# Nanobody substitutions against a Gemella N-acetyltransferase

The target is an N-acetyltransferase from Gemella, or possibly one domain of it.

Target sequence: MEFRLNSTGEKLYFGDNENIANIYLLFPKKSDKVQVITKIYVDEQYRGQGIAGKLMATVVEYANKNNIKLEATCPYAISWFEKNNKDK

Starting nanobody binder (numbered sequentially along the chain): EVQLLESGGGLVQPGGSLRLSCAASGRISDIILQAWFRQAPGKERELVSEIISSGQTFYADSVKGRFTISRDNSKNTLYLQMNSLKPEDTAVYYCNAFLRRSRIFRDYWGQGTLVTVSS

Every structure and outcome here is a computed prediction, and nothing has been measured.

## Step 1: D107G

Problem: What happens when the binder's CDR3 takes D107G?

Solution: The substitution is predicted to be very harmful. D107 forms a salt bridge with target K54 and a backbone hydrogen bond with target M1. Glycine removes the charge and probably loosens the loop, and the binder can no longer be placed reliably. The starting design remains the running best.

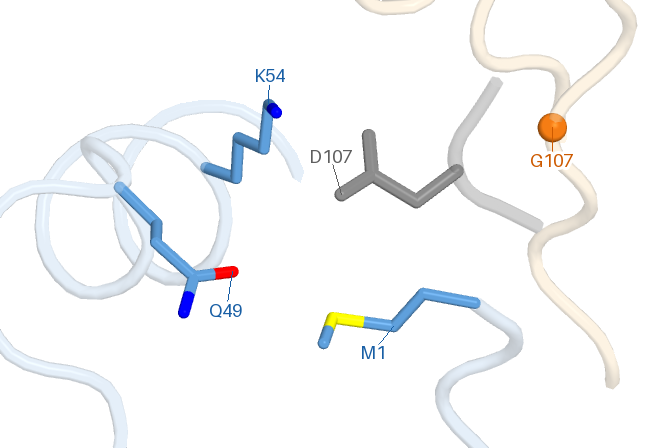
D107G beside target M1, Q49 and K54, with the old side chain gray, the new one orange and target residues blue. The close-ups each come from a single predicted structure, whose polar contacts are dashed; some don't hold up in repeat predictions, and the text doesn't count them.

## Step 2: Q56T + F105W

Problem: How does Q56T in CDR2 fare together with F105W in CDR3?

Solution: The pair comes out about level in the prediction. T56 preserves glutamine's hydrogen bond to target N84. The larger W105 keeps the backbone bond to target F3, trades R4 for L5, L12 and Y62, and hydrogen-bonds to E61. Framework contacts with target Q49 and G50 lapse, perhaps offsetting these gains. Neither substitution is kept.

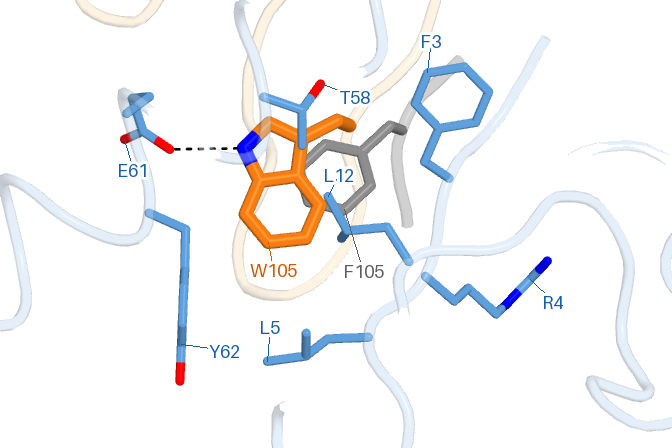
F105W among target F3, L5, L12, T58, E61 and Y62.

## Step 3: S102G + F105W

Problem: What does S102G + F105W, both in CDR3, do?

Solution: This design is superior by the score and becomes the running best. W105 retains phenylalanine's contacts with target F3, R4 and T58, adds L5, L12 and Y62, and hydrogen-bonds to E61. An indole suits such a greasy patch with an acid at its edge. Position 102 makes no lasting contact either way, though glycine may ease the loop's turn. Neither substitution is tested alone, so the credit belongs to the pair.

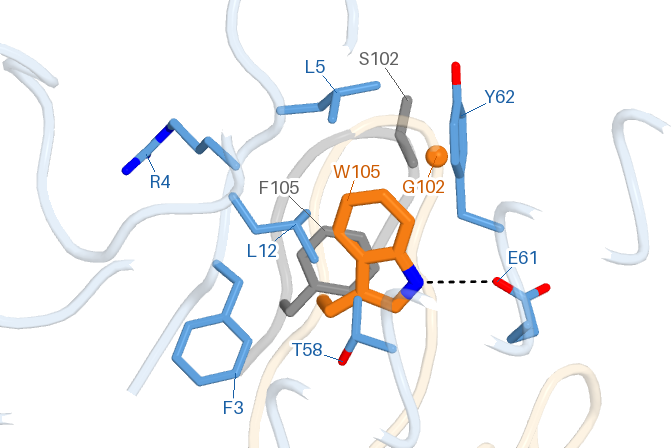
S102G + F105W with target F3, R4, L5, L12, T58, E61 and Y62.

## Step 4: I32V + R106L

Problem: Where does I32V in CDR1, with R106L in CDR3, leave the design?

Solution: It comes out far behind in the prediction and is dropped. The shorter V32 still reaches target A57 but loses E61. Leucine cannot replace R106's salt bridge to target E2 and only grazes M1. Either loss could be responsible.

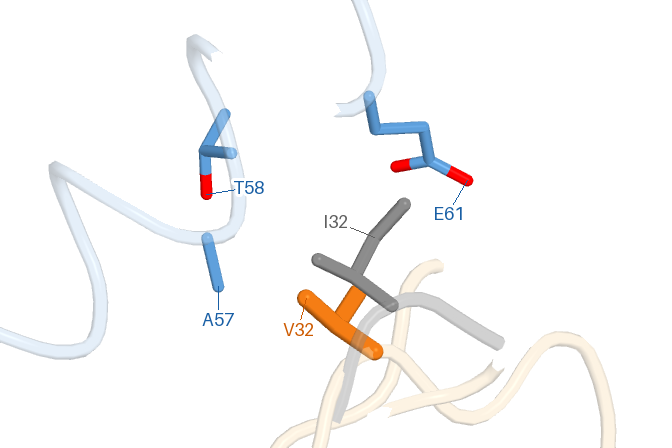
I32V near target A57, T58 and E61.

## Step 5: I104T

Problem: What is the effect of I104T in CDR3?

Solution: It is inferior by the score, so isoleucine stays. I104 lies against target E2 and R4, whereas threonine hydrogen-bonds to E2 but gives up R4. Binder W105 also loses target Y62, and binder I52 loses target W80. Here the new bond apparently fails to repay the lost packing.

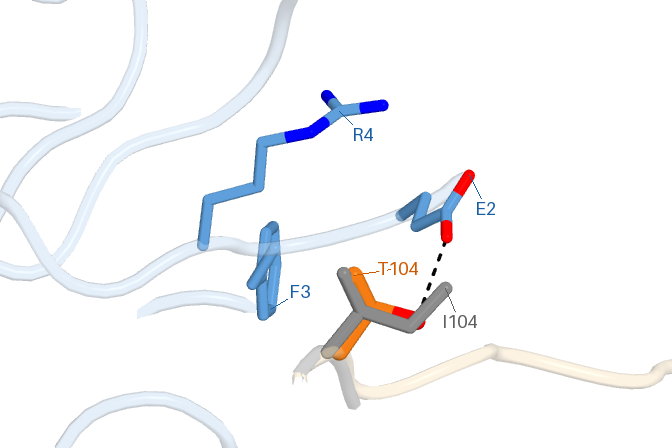
I104T next to target E2, F3 and R4.

## Step 6: N96K

Problem: How does the design respond to N96K at the base of CDR3?

Solution: Lysine is predicted to be severely harmful and is rejected. N96 accepts a hydrogen bond from target K54, and the variant has no dependable docked position. A long, positive side chain probably crowds and repels the target's lysine.

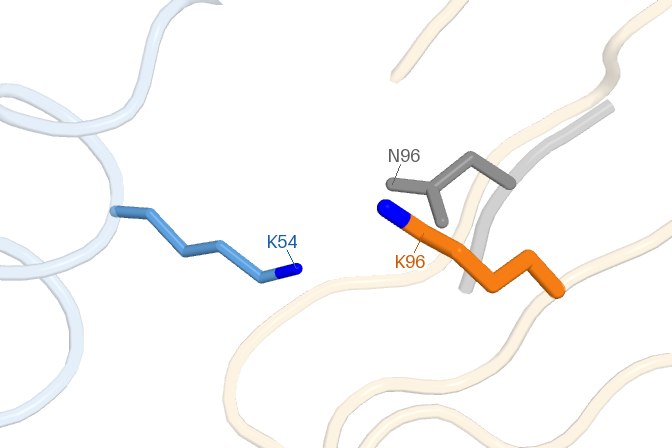
N96K with target K54.

## Step 7: Q56H

Problem: What follows from Q56H in CDR2?

Solution: The substitution is predicted to be harmless, with no real gain. Q56 rests against target N84, and histidine touches K83 as well. This position seems tolerant of different polar side chains. Glutamine stays.

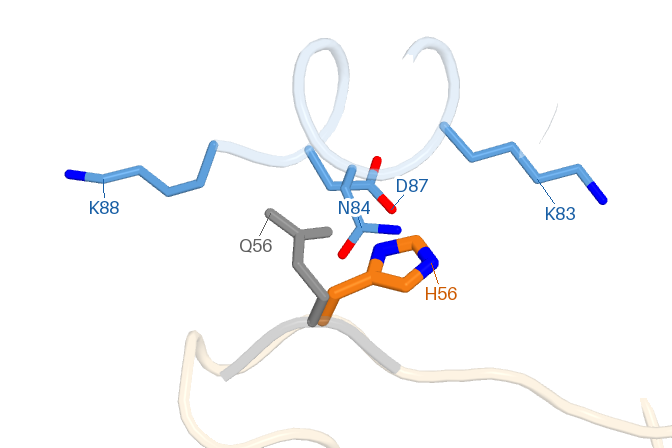
Q56H near target K83, N84, D87 and K88.

## Step 8: N96I + D107L

Problem: How do two hydrophobic substitutions in CDR3, N96I + D107L, perform?

Solution: They are greatly inferior by the score and are discarded. N96 and D107 both offer oxygen atoms to the charged tip of target K54, which isoleucine and leucine cannot do. No trustworthy complex emerges, plausibly because that charge is left without partners.

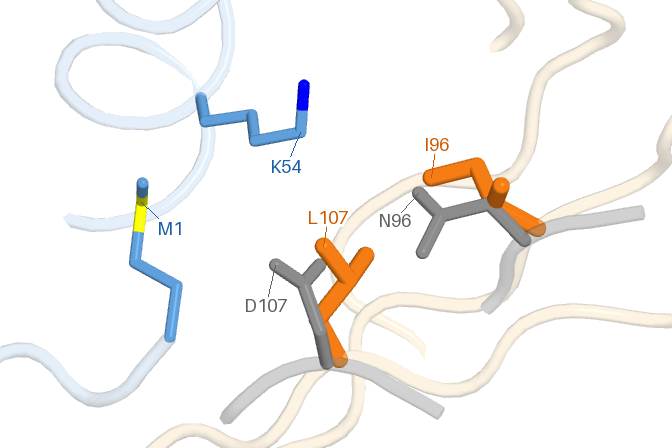
N96I + D107L with target M1 and K54.

## Step 9: F98T + W105K

Problem: What comes of F98T + W105K in CDR3?

Solution: In the prediction, this pair falls far behind and is not kept. F98 covers target F3 and K54, while W105 spans the patch from F3 to Y62. With a small polar residue and a charged one in their place, the docking becomes uncertain. Losing both rings probably strips the interface of its hydrophobic core.

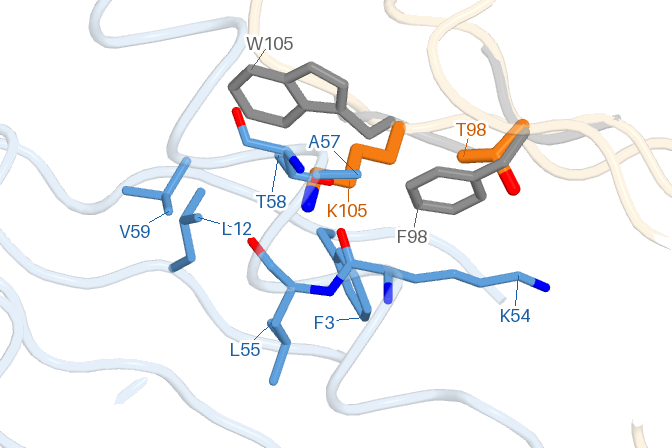
F98T + W105K laid onto the earlier design's pose, with target F3, L12, K54, L55, A57, T58 and V59.

## Step 10: F58N

Problem: What does F58N in the binder's CDR2 bring?

Solution: It is predicted to be helpful and joins the running best. F58 has no consistent contact with the target, and asparagine lightly brushes target K83 and N84. A small amide may suit these polar neighbours better than an unused ring, though such faint contacts hardly explain the gain.

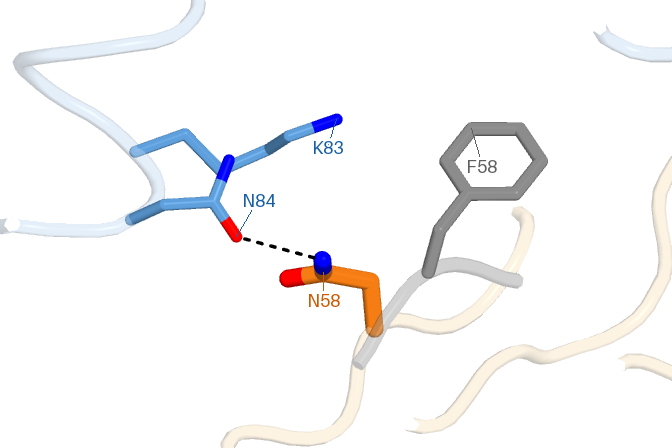
F58N beside target K83 and N84.

## Step 11: D107R

Problem: How does the charge reversal D107R in CDR3 turn out?

Solution: By the score it is far inferior, and aspartate stays. Arginine replaces the salt-bridge partner of target K54 with a like charge, and no convincing binding arrangement remains. Glycine, leucine (with N96I) and arginine all lack the carboxylate, which suggests that the acid itself matters.

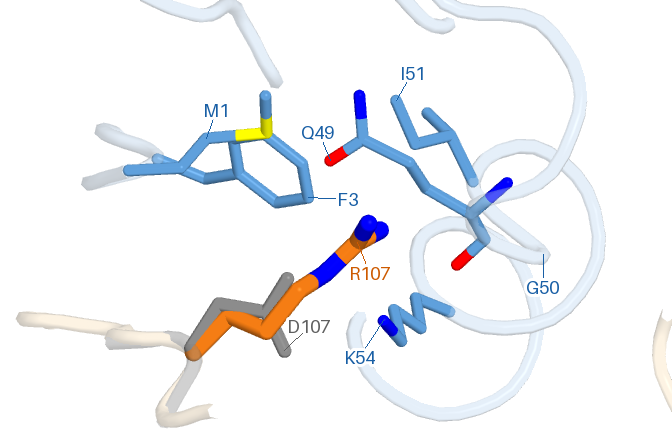
D107R laid onto the earlier design's pose, with target M1, F3, Q49, G50, I51 and K54.

## Step 12: R100Y

Problem: What happens with R100Y in CDR3?

Solution: Tyrosine is predicted to be strongly harmful and is set aside. R100 forms a salt bridge with target E61, although it sits near the positive K65. Y100 instead leans on target F3 and T58, while binder F98 loses F3 and binder W105 loses its backbone bond to it. The new ring seems to displace its neighbours, which may matter more than the missing charge.

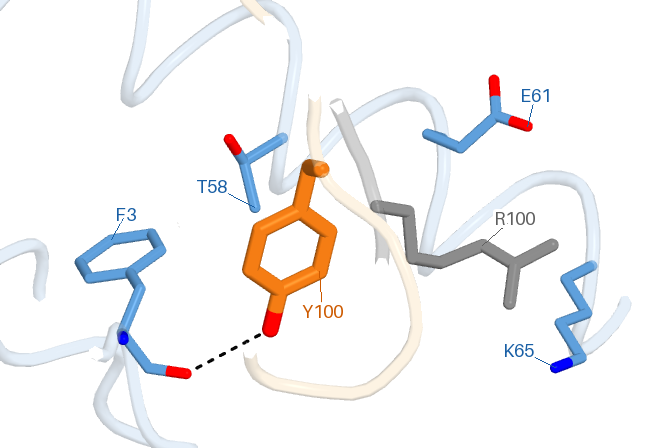
R100Y among target F3, T58, E61 and K65.

## Step 13: F98Q + R100G

Problem: How does CDR3 fare with F98Q + R100G?

Solution: The variant comes out a long way behind in the prediction and is dropped. It removes both the ring against target F3 and K54 and the salt bridge to E61, and it cannot be docked with any certainty. As in step 9, a polar residue at 98 is a suspect, but it is not tested alone.

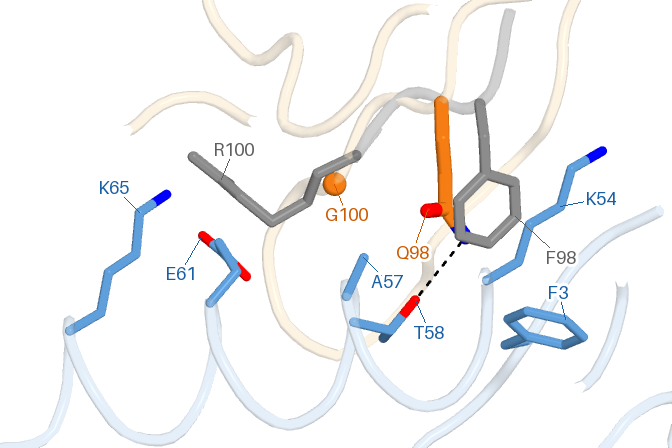
F98Q + R100G with target F3, K54, A57, T58, E61 and K65.

## Step 14: E50M + F98L

Problem: What results from E50M in CDR2 plus F98L in CDR3?

Solution: The pair is inferior by the score and is not adopted. M50 reaches target W80, where glutamate had no regular contact. L98 still meets target F3 and K54, but binder W105 loses target R4. Leucine may fill the space less well than phenylalanine, though the contacts do not settle which substitution is costly.

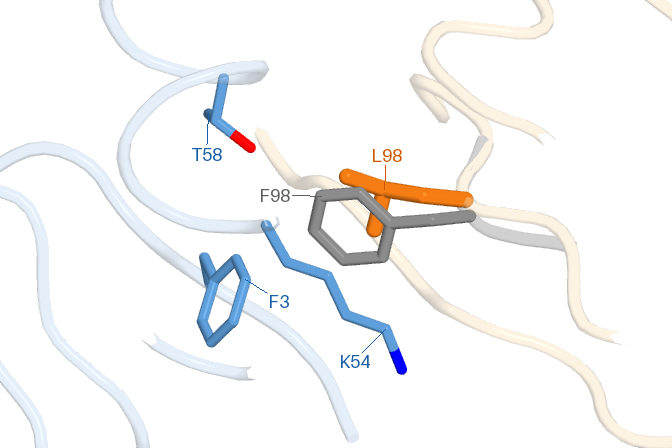
F98L against target F3, K54 and T58.

## Step 15: I32V + L33F + I104E

Problem: What do I32V + L33F in CDR1 and I104E in CDR3 do together?

Solution: They are predicted to be very harmful, and none is kept. V32 loses target E61 and scarcely reaches A57, while F33 touches K54 as leucine does. E104 puts a negative charge beside target E2, and binder W105 loses its backbone bond to target F3, along with R4 and L5. Repulsion may be prying CDR3 off the target's strand.

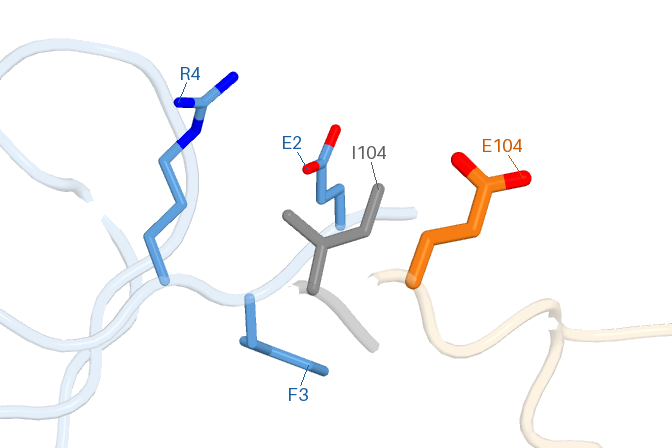
I104E beside target E2, F3 and R4.

## Step 16: I32L + I52F + I104T

Problem: What about one substitution in each CDR, I32L + I52F + I104T?

Solution: The trio comes out ahead in the prediction and becomes the running best. L32 adds target T58 to its A57 and E61 contacts. F52 keeps target W80 and extends to G53 and A57, whose small size leaves room for a ring. T104 again hydrogen-bonds to target E2. Since I104T alone is unfavorable in step 5, the fuller helix packing probably supplies the gain, though no variant isolates it.

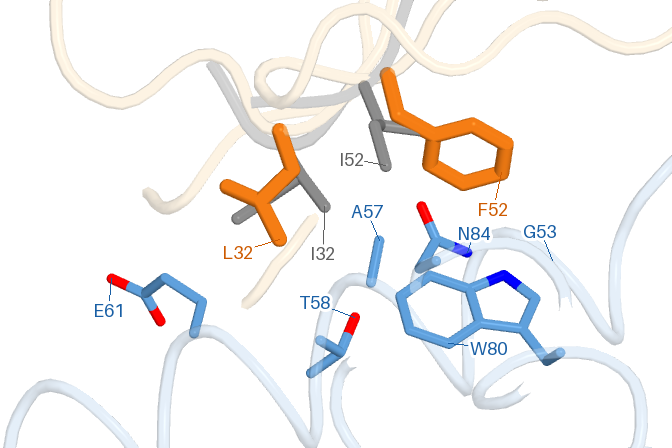
I32L + I52F with target G53, A57, T58, E61, W80 and N84.

## Step 17: D30A + Q56T + R100S

Problem: How does D30A + Q56T + R100S, spread over the three CDRs, compare?

Solution: The set is predicted to be harmless but no better, so the running best stands. Position 30 stays clear of the target, and T56 adds a hydrogen bond to target N84. S100 gives up the salt bridge to target E61 but also ends the repulsion from K65. These effects may cancel, and the bridge appears dispensable in this setting.

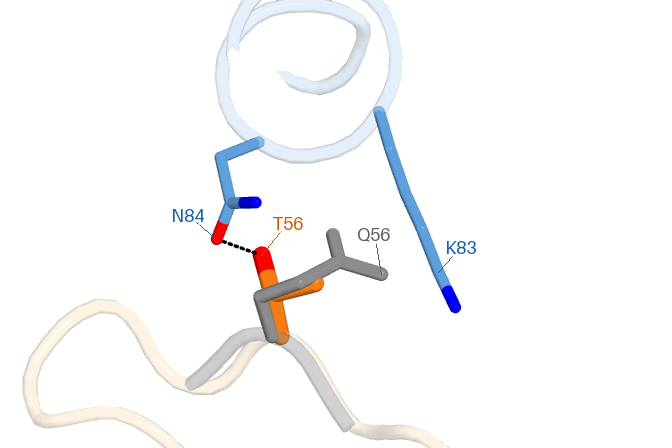
Q56T next to target K83 and N84.

## The resulting design

The overall best is the step 16 design, carrying I32L + I52F + F58N + S102G + I104T + F105W. It comes out far ahead of the start in the prediction, with a confidently modelled interface in which binder N58 hydrogen-bonds to target K83.

Final sequence: EVQLLESGGGLVQPGGSLRLSCAASGRISDILLQAWFRQAPGKERELVSEIFSSGQTNYADSVKGRFTISRDNSKNTLYLQMNSLKPEDTAVYYCNAFLRRGRTWRDYWGQGTLVTVSS

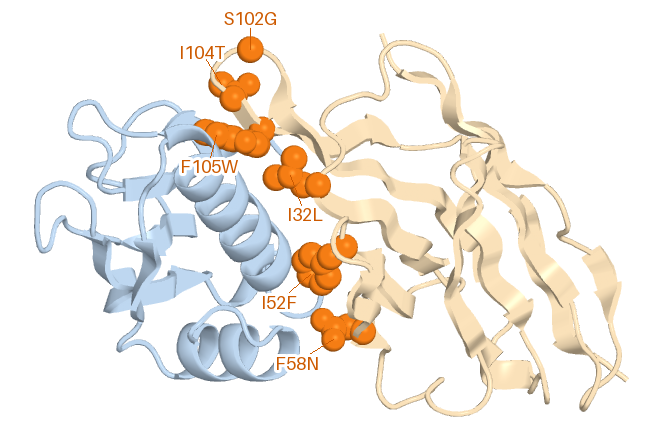
The whole final complex, with the target pale blue, the binder pale orange and the side chains that differ from the start as orange spheres.

## What this target wants from a binder

The predictions favor oxygen-bearing partners for target K54: an acid at binder 107 and an amide at 96. They also favor aromatic rings at binder 98 and 105 around target F3, with tryptophan at 105 extending to L5, L12 and Y62. The backbone bonds from CDR3 to target M1 and F3 appear worth preserving, as does binder R106 opposite target E2.

Along the target's helices, the favored design has leucine at binder 32 and phenylalanine at 52, covering A57 and its neighbours, and a small polar residue at 58 near target K83. Binder 56 accepts several polar side chains, and 100 can be arginine or, in one combination, serine.

The predictions disfavor positive charges at binder 96 or 107 and tyrosine at 100. On the evidence of combined substitutions only, they also warn against hydrophobic replacements for the partners of target K54, polar residues at binder 98, lysine at 105, an acid at 104 and shortening 32 to valine.